A nanobody against Acinetobacter baumannii alanine--tRNA ligase

How does one binder satisfy an exposed strand edge, a greasy helix face and an acidic side chain, all next to one another? That was the problem posed by this site on alanine--tRNA ligase from Acinetobacter baumannii. All structures and binding outcomes here were computed, not measured.

The target sequence was: MIVLAGVEGDKVSLLASVASQYTANLKAGDIIKHLATELGGKGGGKPDLAQGGAPLNEKFGQVMAALPAWLEQK

The starting nanobody was: QVQLVESGGGLVQAGGSLRLSCAASGSTSNINYMGWYRQAPGKQRELVAVIYNDGSTRYADSVEGRSTISSDNAKNTVYLQLSSLKPEDTAVYYCNALLVDFGRIFLMQAYWGQGTQVTVSS

A model of the two together, with the target as the first chain:
Amino acid sequence: MIVLAGVEGDKVSLLASVASQYTANLKAGDIIKHLATELGGKGGGKPDLAQGGAPLNEKFGQVMAALPAWLEQK
Amino acid sequence: QVQLVESGGGLVQAGGSLRLSCAASGSTSNINYMGWYRQAPGKQRELVAVIYNDGSTRYADSVEGRSTISSDNAKNTVYLQLSSLKPEDTAVYYCNALLVDFGRIFLMQAYWGQGTQVTVSS
């Protein structure tokens, strides 16, 4: 499983990839939907590959820092 | 790239104990936490225990008081001591490592071992 988030100007780009053997437990689209919702953006995709975007705001660091704990619960 | 290798599984009588080991190799400098999950036949995978890089730990309610997670940083190895084992603890136990790099680009990667079978007989 890989999650990437990059900043381009005033926007955040999100990407998640989950190997196909693990998608029954955790879907890439669910990761991206979670991040997009927290950041005020949009995203989705397939169980094994998803992407999204959001505006850059002051919550970015906090949302990304909380992602490990969110993943732990899955 | 990180590789995780579990060991220590096997057959044990109810009330007995096992110590599971997970050795991590490769690019391990960014490990945020390591942990143990388990999956019994026909059930979803569930968390057992997690140890964070600051040494703090968290346990699932089902094993609290009967398990201890610890780490040996010199060996990049995490241990799960299980005691007072019950038939309900029968499962494949998976080691997990989560790596986080919060630099110019946020990168998070999760790695899983192949699993080790624990079977608790009555």

Numbering ran sequentially along each chain, not by an antibody scheme. The binder's CDR3 paired with the target backbone at M1, V3 and A5 and covered helix residues M64, L67, P68 and L71, while CDR1 and CDR2 gathered around target E72. Each candidate was made from the best binder so far, the parent sequence, and compared with it.

The first candidate carried V100Q, at a CDR3 valine that only grazed target P68. Predicted affinity fell far below that of the parent sequence. No reliable pose emerged, and so slight a contact did not explain the loss.

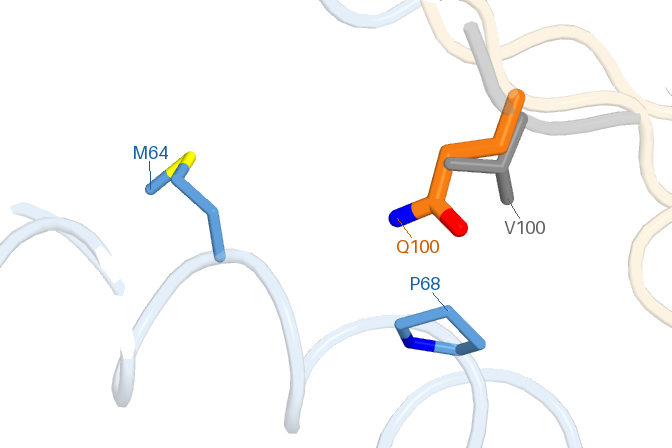
V100Q near target M64 and P68, with the old side chain gray, the new one orange and target residues blue. In every panel, a dashed line is a polar contact in that particular model; the text goes by what most predictions agree on, which may be fewer bonds.

Next came R58Y with M108I. In CDR2, R58 formed a salt bridge with target E72; in CDR3, M108 lay against target M1, V3, L67, P68 and L71. The pair was flagged for a large predicted affinity loss and could not be placed with confidence. Either the lost charge or the branched isoleucine might have been responsible.

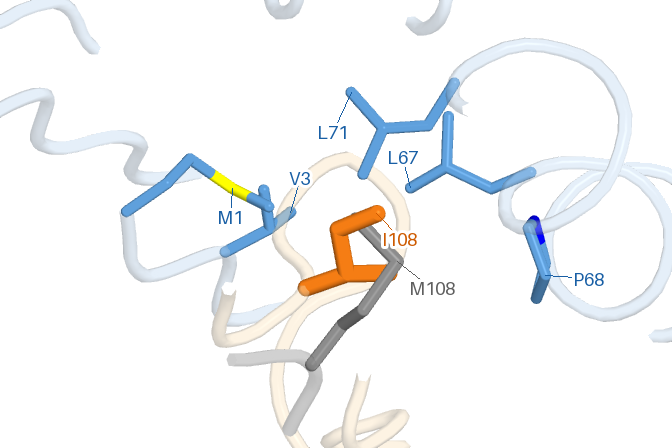
M108I laid onto the earlier design's pose, with target M1, V3, L67, P68 and L71.

L98Y and I105E changed two CDR3 residues, one resting on target P68 and L71, the other brushing target L4 and A5. Together they produced much looser predicted binding. The pose was uncertain, but both brought polar groups toward a nonpolar surface, a plausible cost.

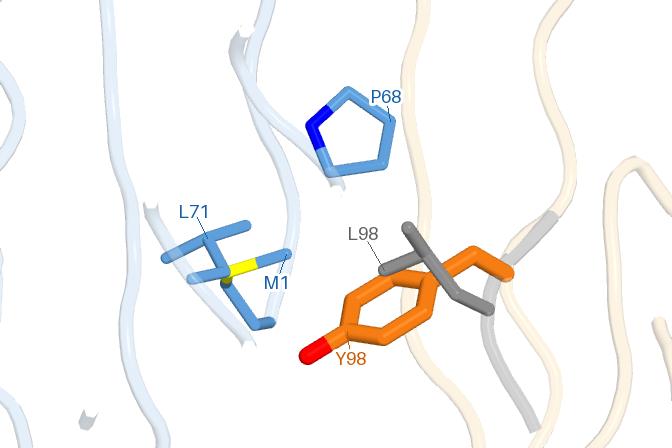
L98Y with target M1, P68 and L71.

Y33I and F106I replaced a CDR1 ring lying on target P68 and E72 and a CDR3 ring on target A5, M64 and L67. In the prediction, this candidate greatly underperformed the parent sequence, with no dependable pose. Isoleucine may have covered either surface poorly.

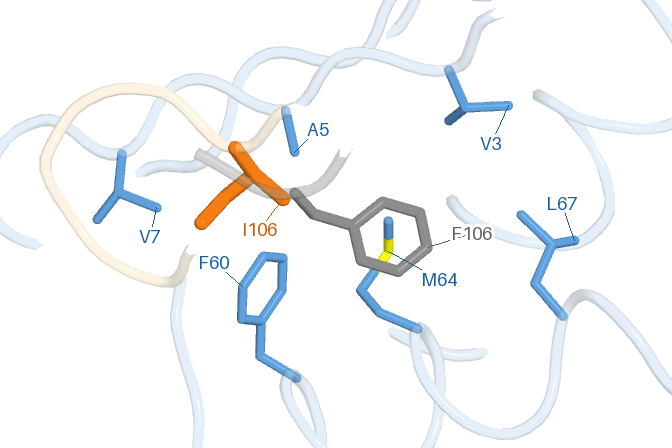
F106I with target A5, F60, M64 and L67.

Y52F removed the CDR2 hydroxyl that hydrogen-bonded to target E72. Computed affinity dropped sharply, and the binder found no convincing placement. Since the ring remained, the polar bond probably mattered.

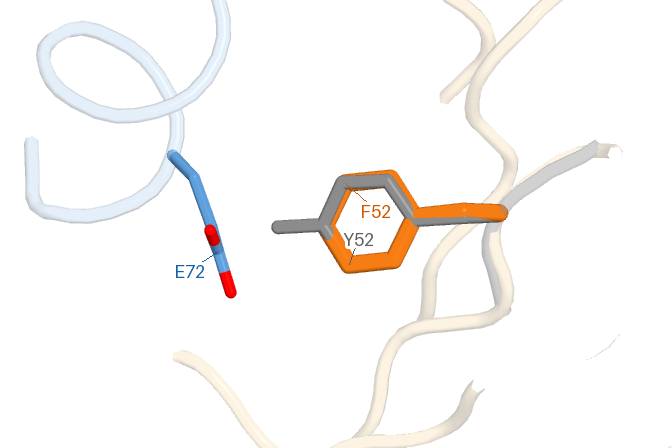
Y52F laid onto the earlier design's pose, beside target E72.

L98K put a lysine where leucine touched target P68 and L71. The prediction flagged a severe affinity loss. There was no trustworthy structure to inspect, but burying a charge against those nonpolar residues was a likely penalty.

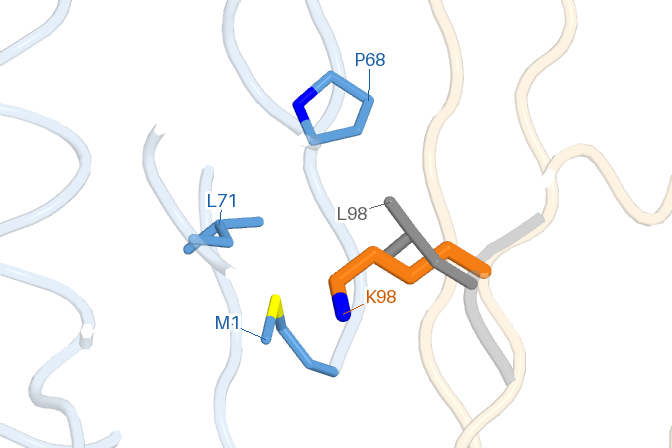
L98K with target M1, P68 and L71.

L98V with F106L shortened the side chain over target P68 and L71 and removed the ring over target A5, M64 and L67. Modelled binding was far looser, and the pose unresolved. Either smaller residue could have left the hydrophobic interface underfilled.

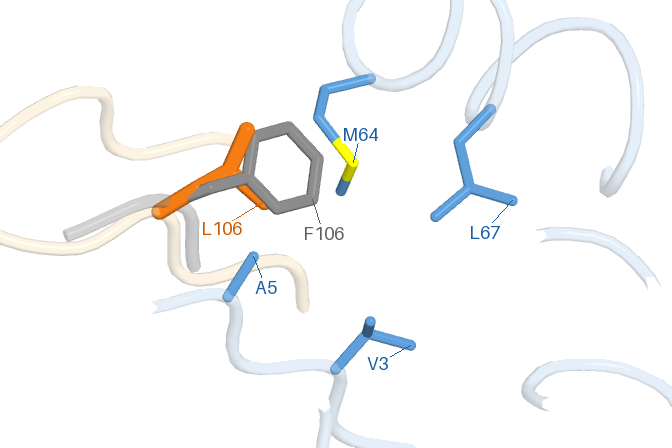
F106L with target V3, A5, M64 and L67.

Y33G deleted the CDR1 side chain covering target P68 and E72. The candidate was predicted to underperform the parent sequence. Glycine made no lasting contact, and binder R45 and F102 left target N25 and G61, respectively. Lost packing and a floppier loop were both plausible causes.

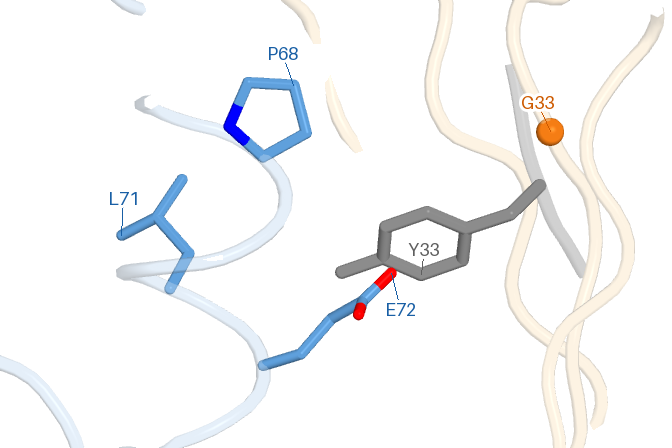
Y33G with target P68, L71 and E72.

L98M came with A110Y. The leucine sat on target P68 and L71, while the CDR3 alanine touched target M1 and bonded to its backbone. Predicted affinity decreased steeply. No clear pose resulted, and the effects of a flexible methionine and a bulky tyrosine could not be separated.

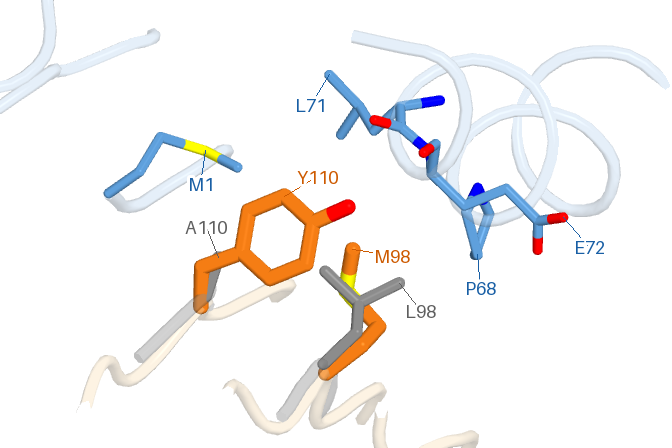
A110Y and L98M with target M1, P68, L71 and E72.

Y52F was then paired with L107T, altering the hydrogen-bond partner of target E72 and a CDR3 leucine against target L4. This was flagged as a predicted affinity loss. T107 still touched L4, but F52 had no stable contact, and the binder's packing on target N25, G61 and M64 thinned. The missing hydroxyl again seemed costly; the contacts did not explain why the pair fared less badly than Y52F alone.

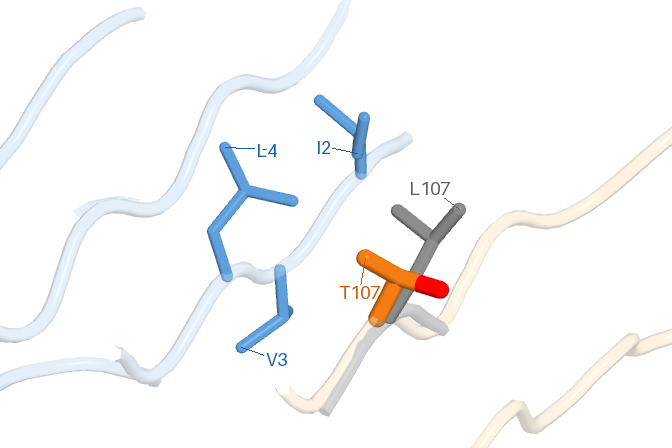
L107T with target I2, V3 and L4.

Y33H offered a smaller ring in place of the tyrosine on target P68 and E72. It produced looser predicted binding than the parent sequence. Histidine scarcely reached E72, and binder V50 lost that residue too, while binder R45 shifted from target N25 to Y22. The smaller ring apparently covered too little of the helix.

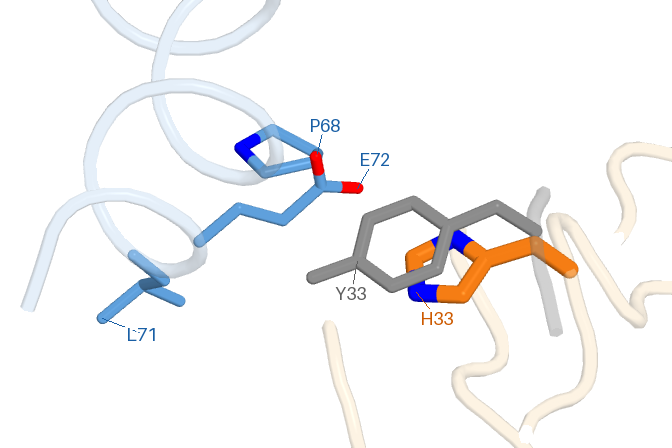
Y33H with target P68, L71 and E72.

Y52R exchanged the tyrosine hydrogen-bonded to target E72 for arginine. This candidate was predicted to outperform the parent sequence, and took its place. R52 formed a salt bridge with E72 and binder R58 gained target Q73, although binder F102 and F106 gave up some helix packing. Read alongside Y52F, this suggested that the position needed a polar partner for the carboxylate, preferably a charged one.

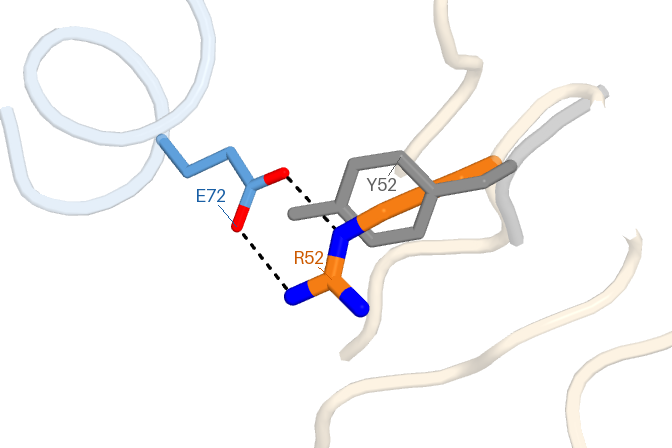
Y52R with target E72.

On that background, Y33R and A110R replaced the tyrosine on target P68 and E72 and the alanine on target M1. Predicted affinity increased, and both were carried forward. R33 kept the packing and added a salt bridge to E72; R110 kept its hold on M1 and hydrogen-bonded to the backbone of target L71. CDR3 gained packing elsewhere, while binder N32 left target P68. Both arginines plausibly helped, but neither was tested alone.

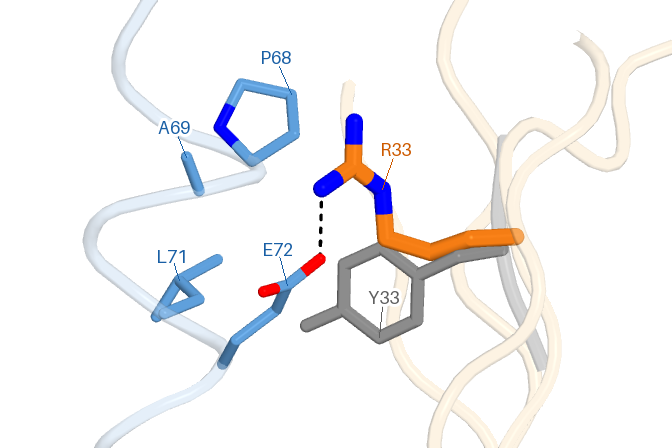
Y33R with target P68, A69, L71 and E72.

L98K was tried in this new parent sequence, where leucine still lay on target P68 and L71. The calculation flagged a large affinity loss and gave no reliable pose. The added salt bridges apparently could not offset a charge on this nonpolar patch.

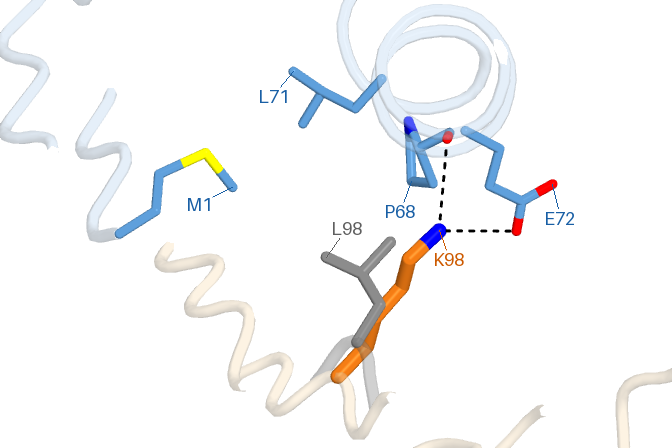
L98K with target M1, P68, L71 and E72.

V50Y enlarged a CDR2 valine that rested against target E72. It produced looser modelled binding. Tyrosine touched the same residue and no other contact changed, so the cause was unclear, though crowding was possible.

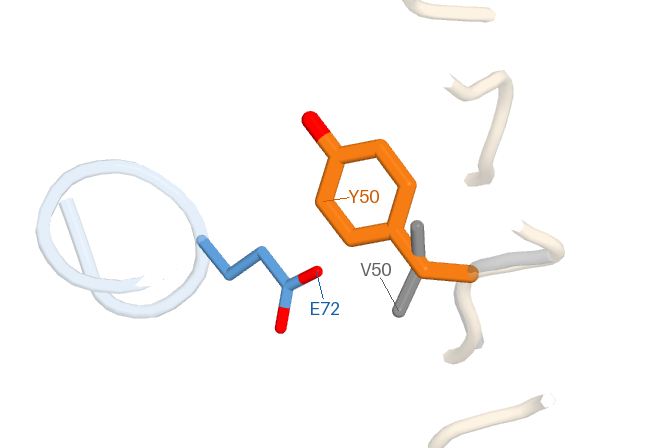
V50Y with target E72.

R33K swapped the arginine that covered target P68 and paired with E72 for another cation. It was predicted to underperform the parent sequence by a wide margin. Yet lysine kept the packing and salt bridge, and even bonded to the P68 backbone. Elsewhere, binder V50 lost target E72 and binder L98 lost target L71. Charge alone seemed insufficient; the broad, flat end of arginine may have supported the neighbouring packing, as tyrosine had.

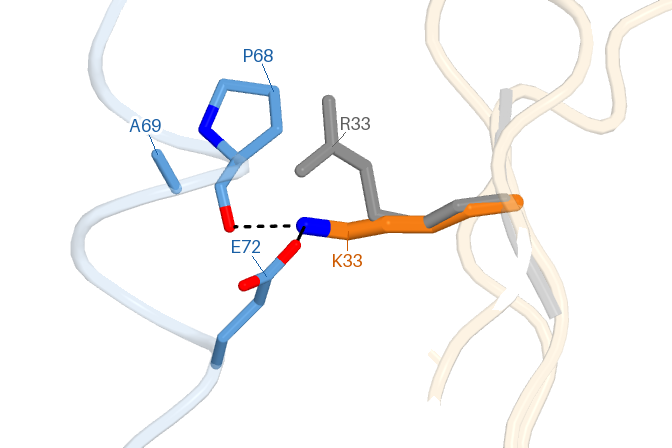
R33K with target P68, A69 and E72.

L98F put an aromatic ring in place of the leucine on target P68 and L71. Predicted affinity was about maintained, and the parent sequence kept leucine. Phenylalanine held both contacts, and binder F102 regained target F60, G61 and M64 without evident benefit. The position appeared to tolerate a larger nonpolar group.

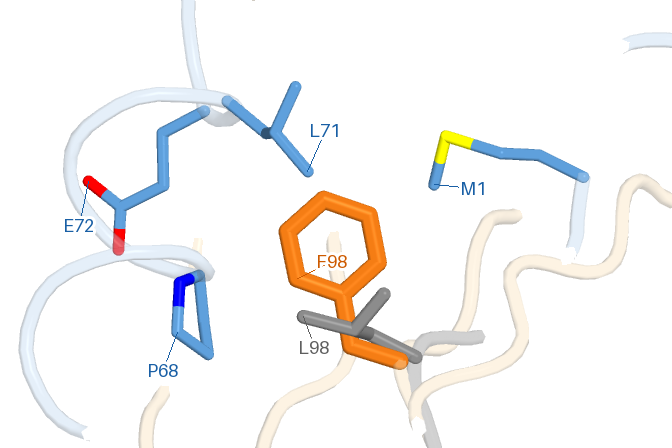
L98F with target M1, P68, L71 and E72.

V50K placed a positive charge where valine touched target E72. The prediction flagged a large affinity loss. Lysine lay against E72 without forming a salt bridge. Binder Y37 lost its hydrogen bond to the E72 backbone as binder R58 gained one, and binder L98 left target L71. The long side chain probably disturbed an already well-occupied site.

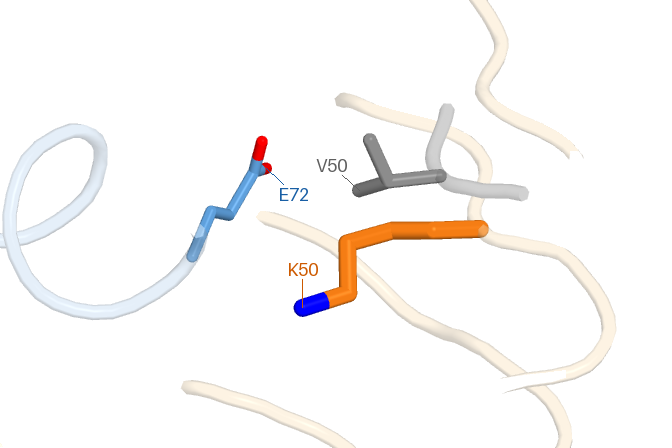
V50K with target E72.

M108Y replaced the CDR3 methionine spanning target M1, V3, L67, P68 and L71. It produced tighter predicted binding and was kept. Tyrosine preserved the backbone pairing with V3, lay against V3, M64, L67 and P68, and hydrogen-bonded to the backbone of target M64. Binder F106 traded target A5 and L67 packing for F60. A ring filling the space between strand and helix, anchored by its hydroxyl, likely outweighed the contacts surrendered.

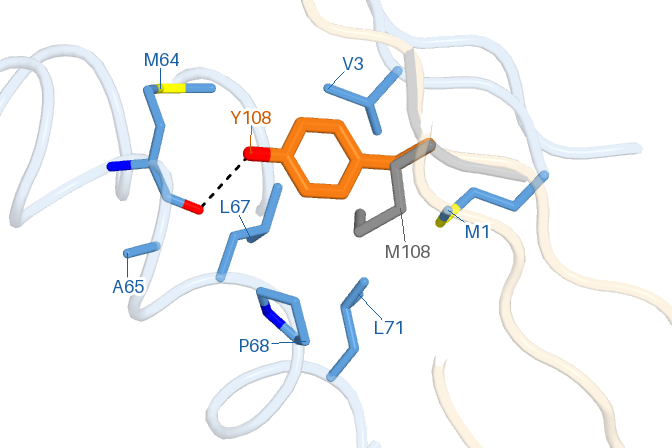
M108Y with target M1, V3, M64, L67, P68 and L71.

The best design overall combined Y33R, Y52R, M108Y and A110R. It had a confidently modelled interface and was predicted to bind far better than the start.

Its sequence was: QVQLVESGGGLVQAGGSLRLSCAASGSTSNINRMGWYRQAPGKQRELVAVIRNDGSTRYADSVEGRSTISSDNAKNTVYLQLSSLKPEDTAVYYCNALLVDFGRIFLYQRYWGQGTQVTVSS

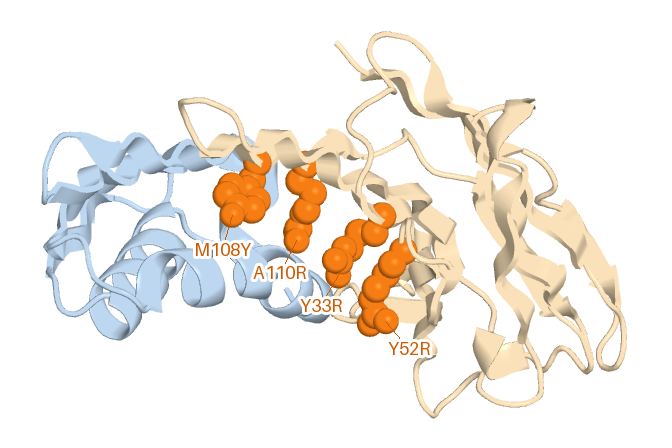
The final complex, with the target pale blue, the binder pale orange and side chains that differ from the start as orange spheres.

So what did this target want? Around target E72, the predictions favored arginines at binder positions 33, 52 and 58, a compact valine at 50, and framework Y37 bonded to the backbone. Along the target strand, they favored backbone pairing through binder positions 106, 108 and 110, with phenylalanine at 106, tyrosine at 108 reaching the helix, and arginine at 110 bonded to the backbone of target L71 and K74. Over target P68 and L71, binder position 98 was best served by leucine or phenylalanine.

The predictions argued against charge at binder position 98, bulk at 50, phenylalanine at 52, glutamine at 100, and small residues or lysine at 33. Positive charge was favored where it could reach a partner while leaving the core of the hydrophobic packing in place.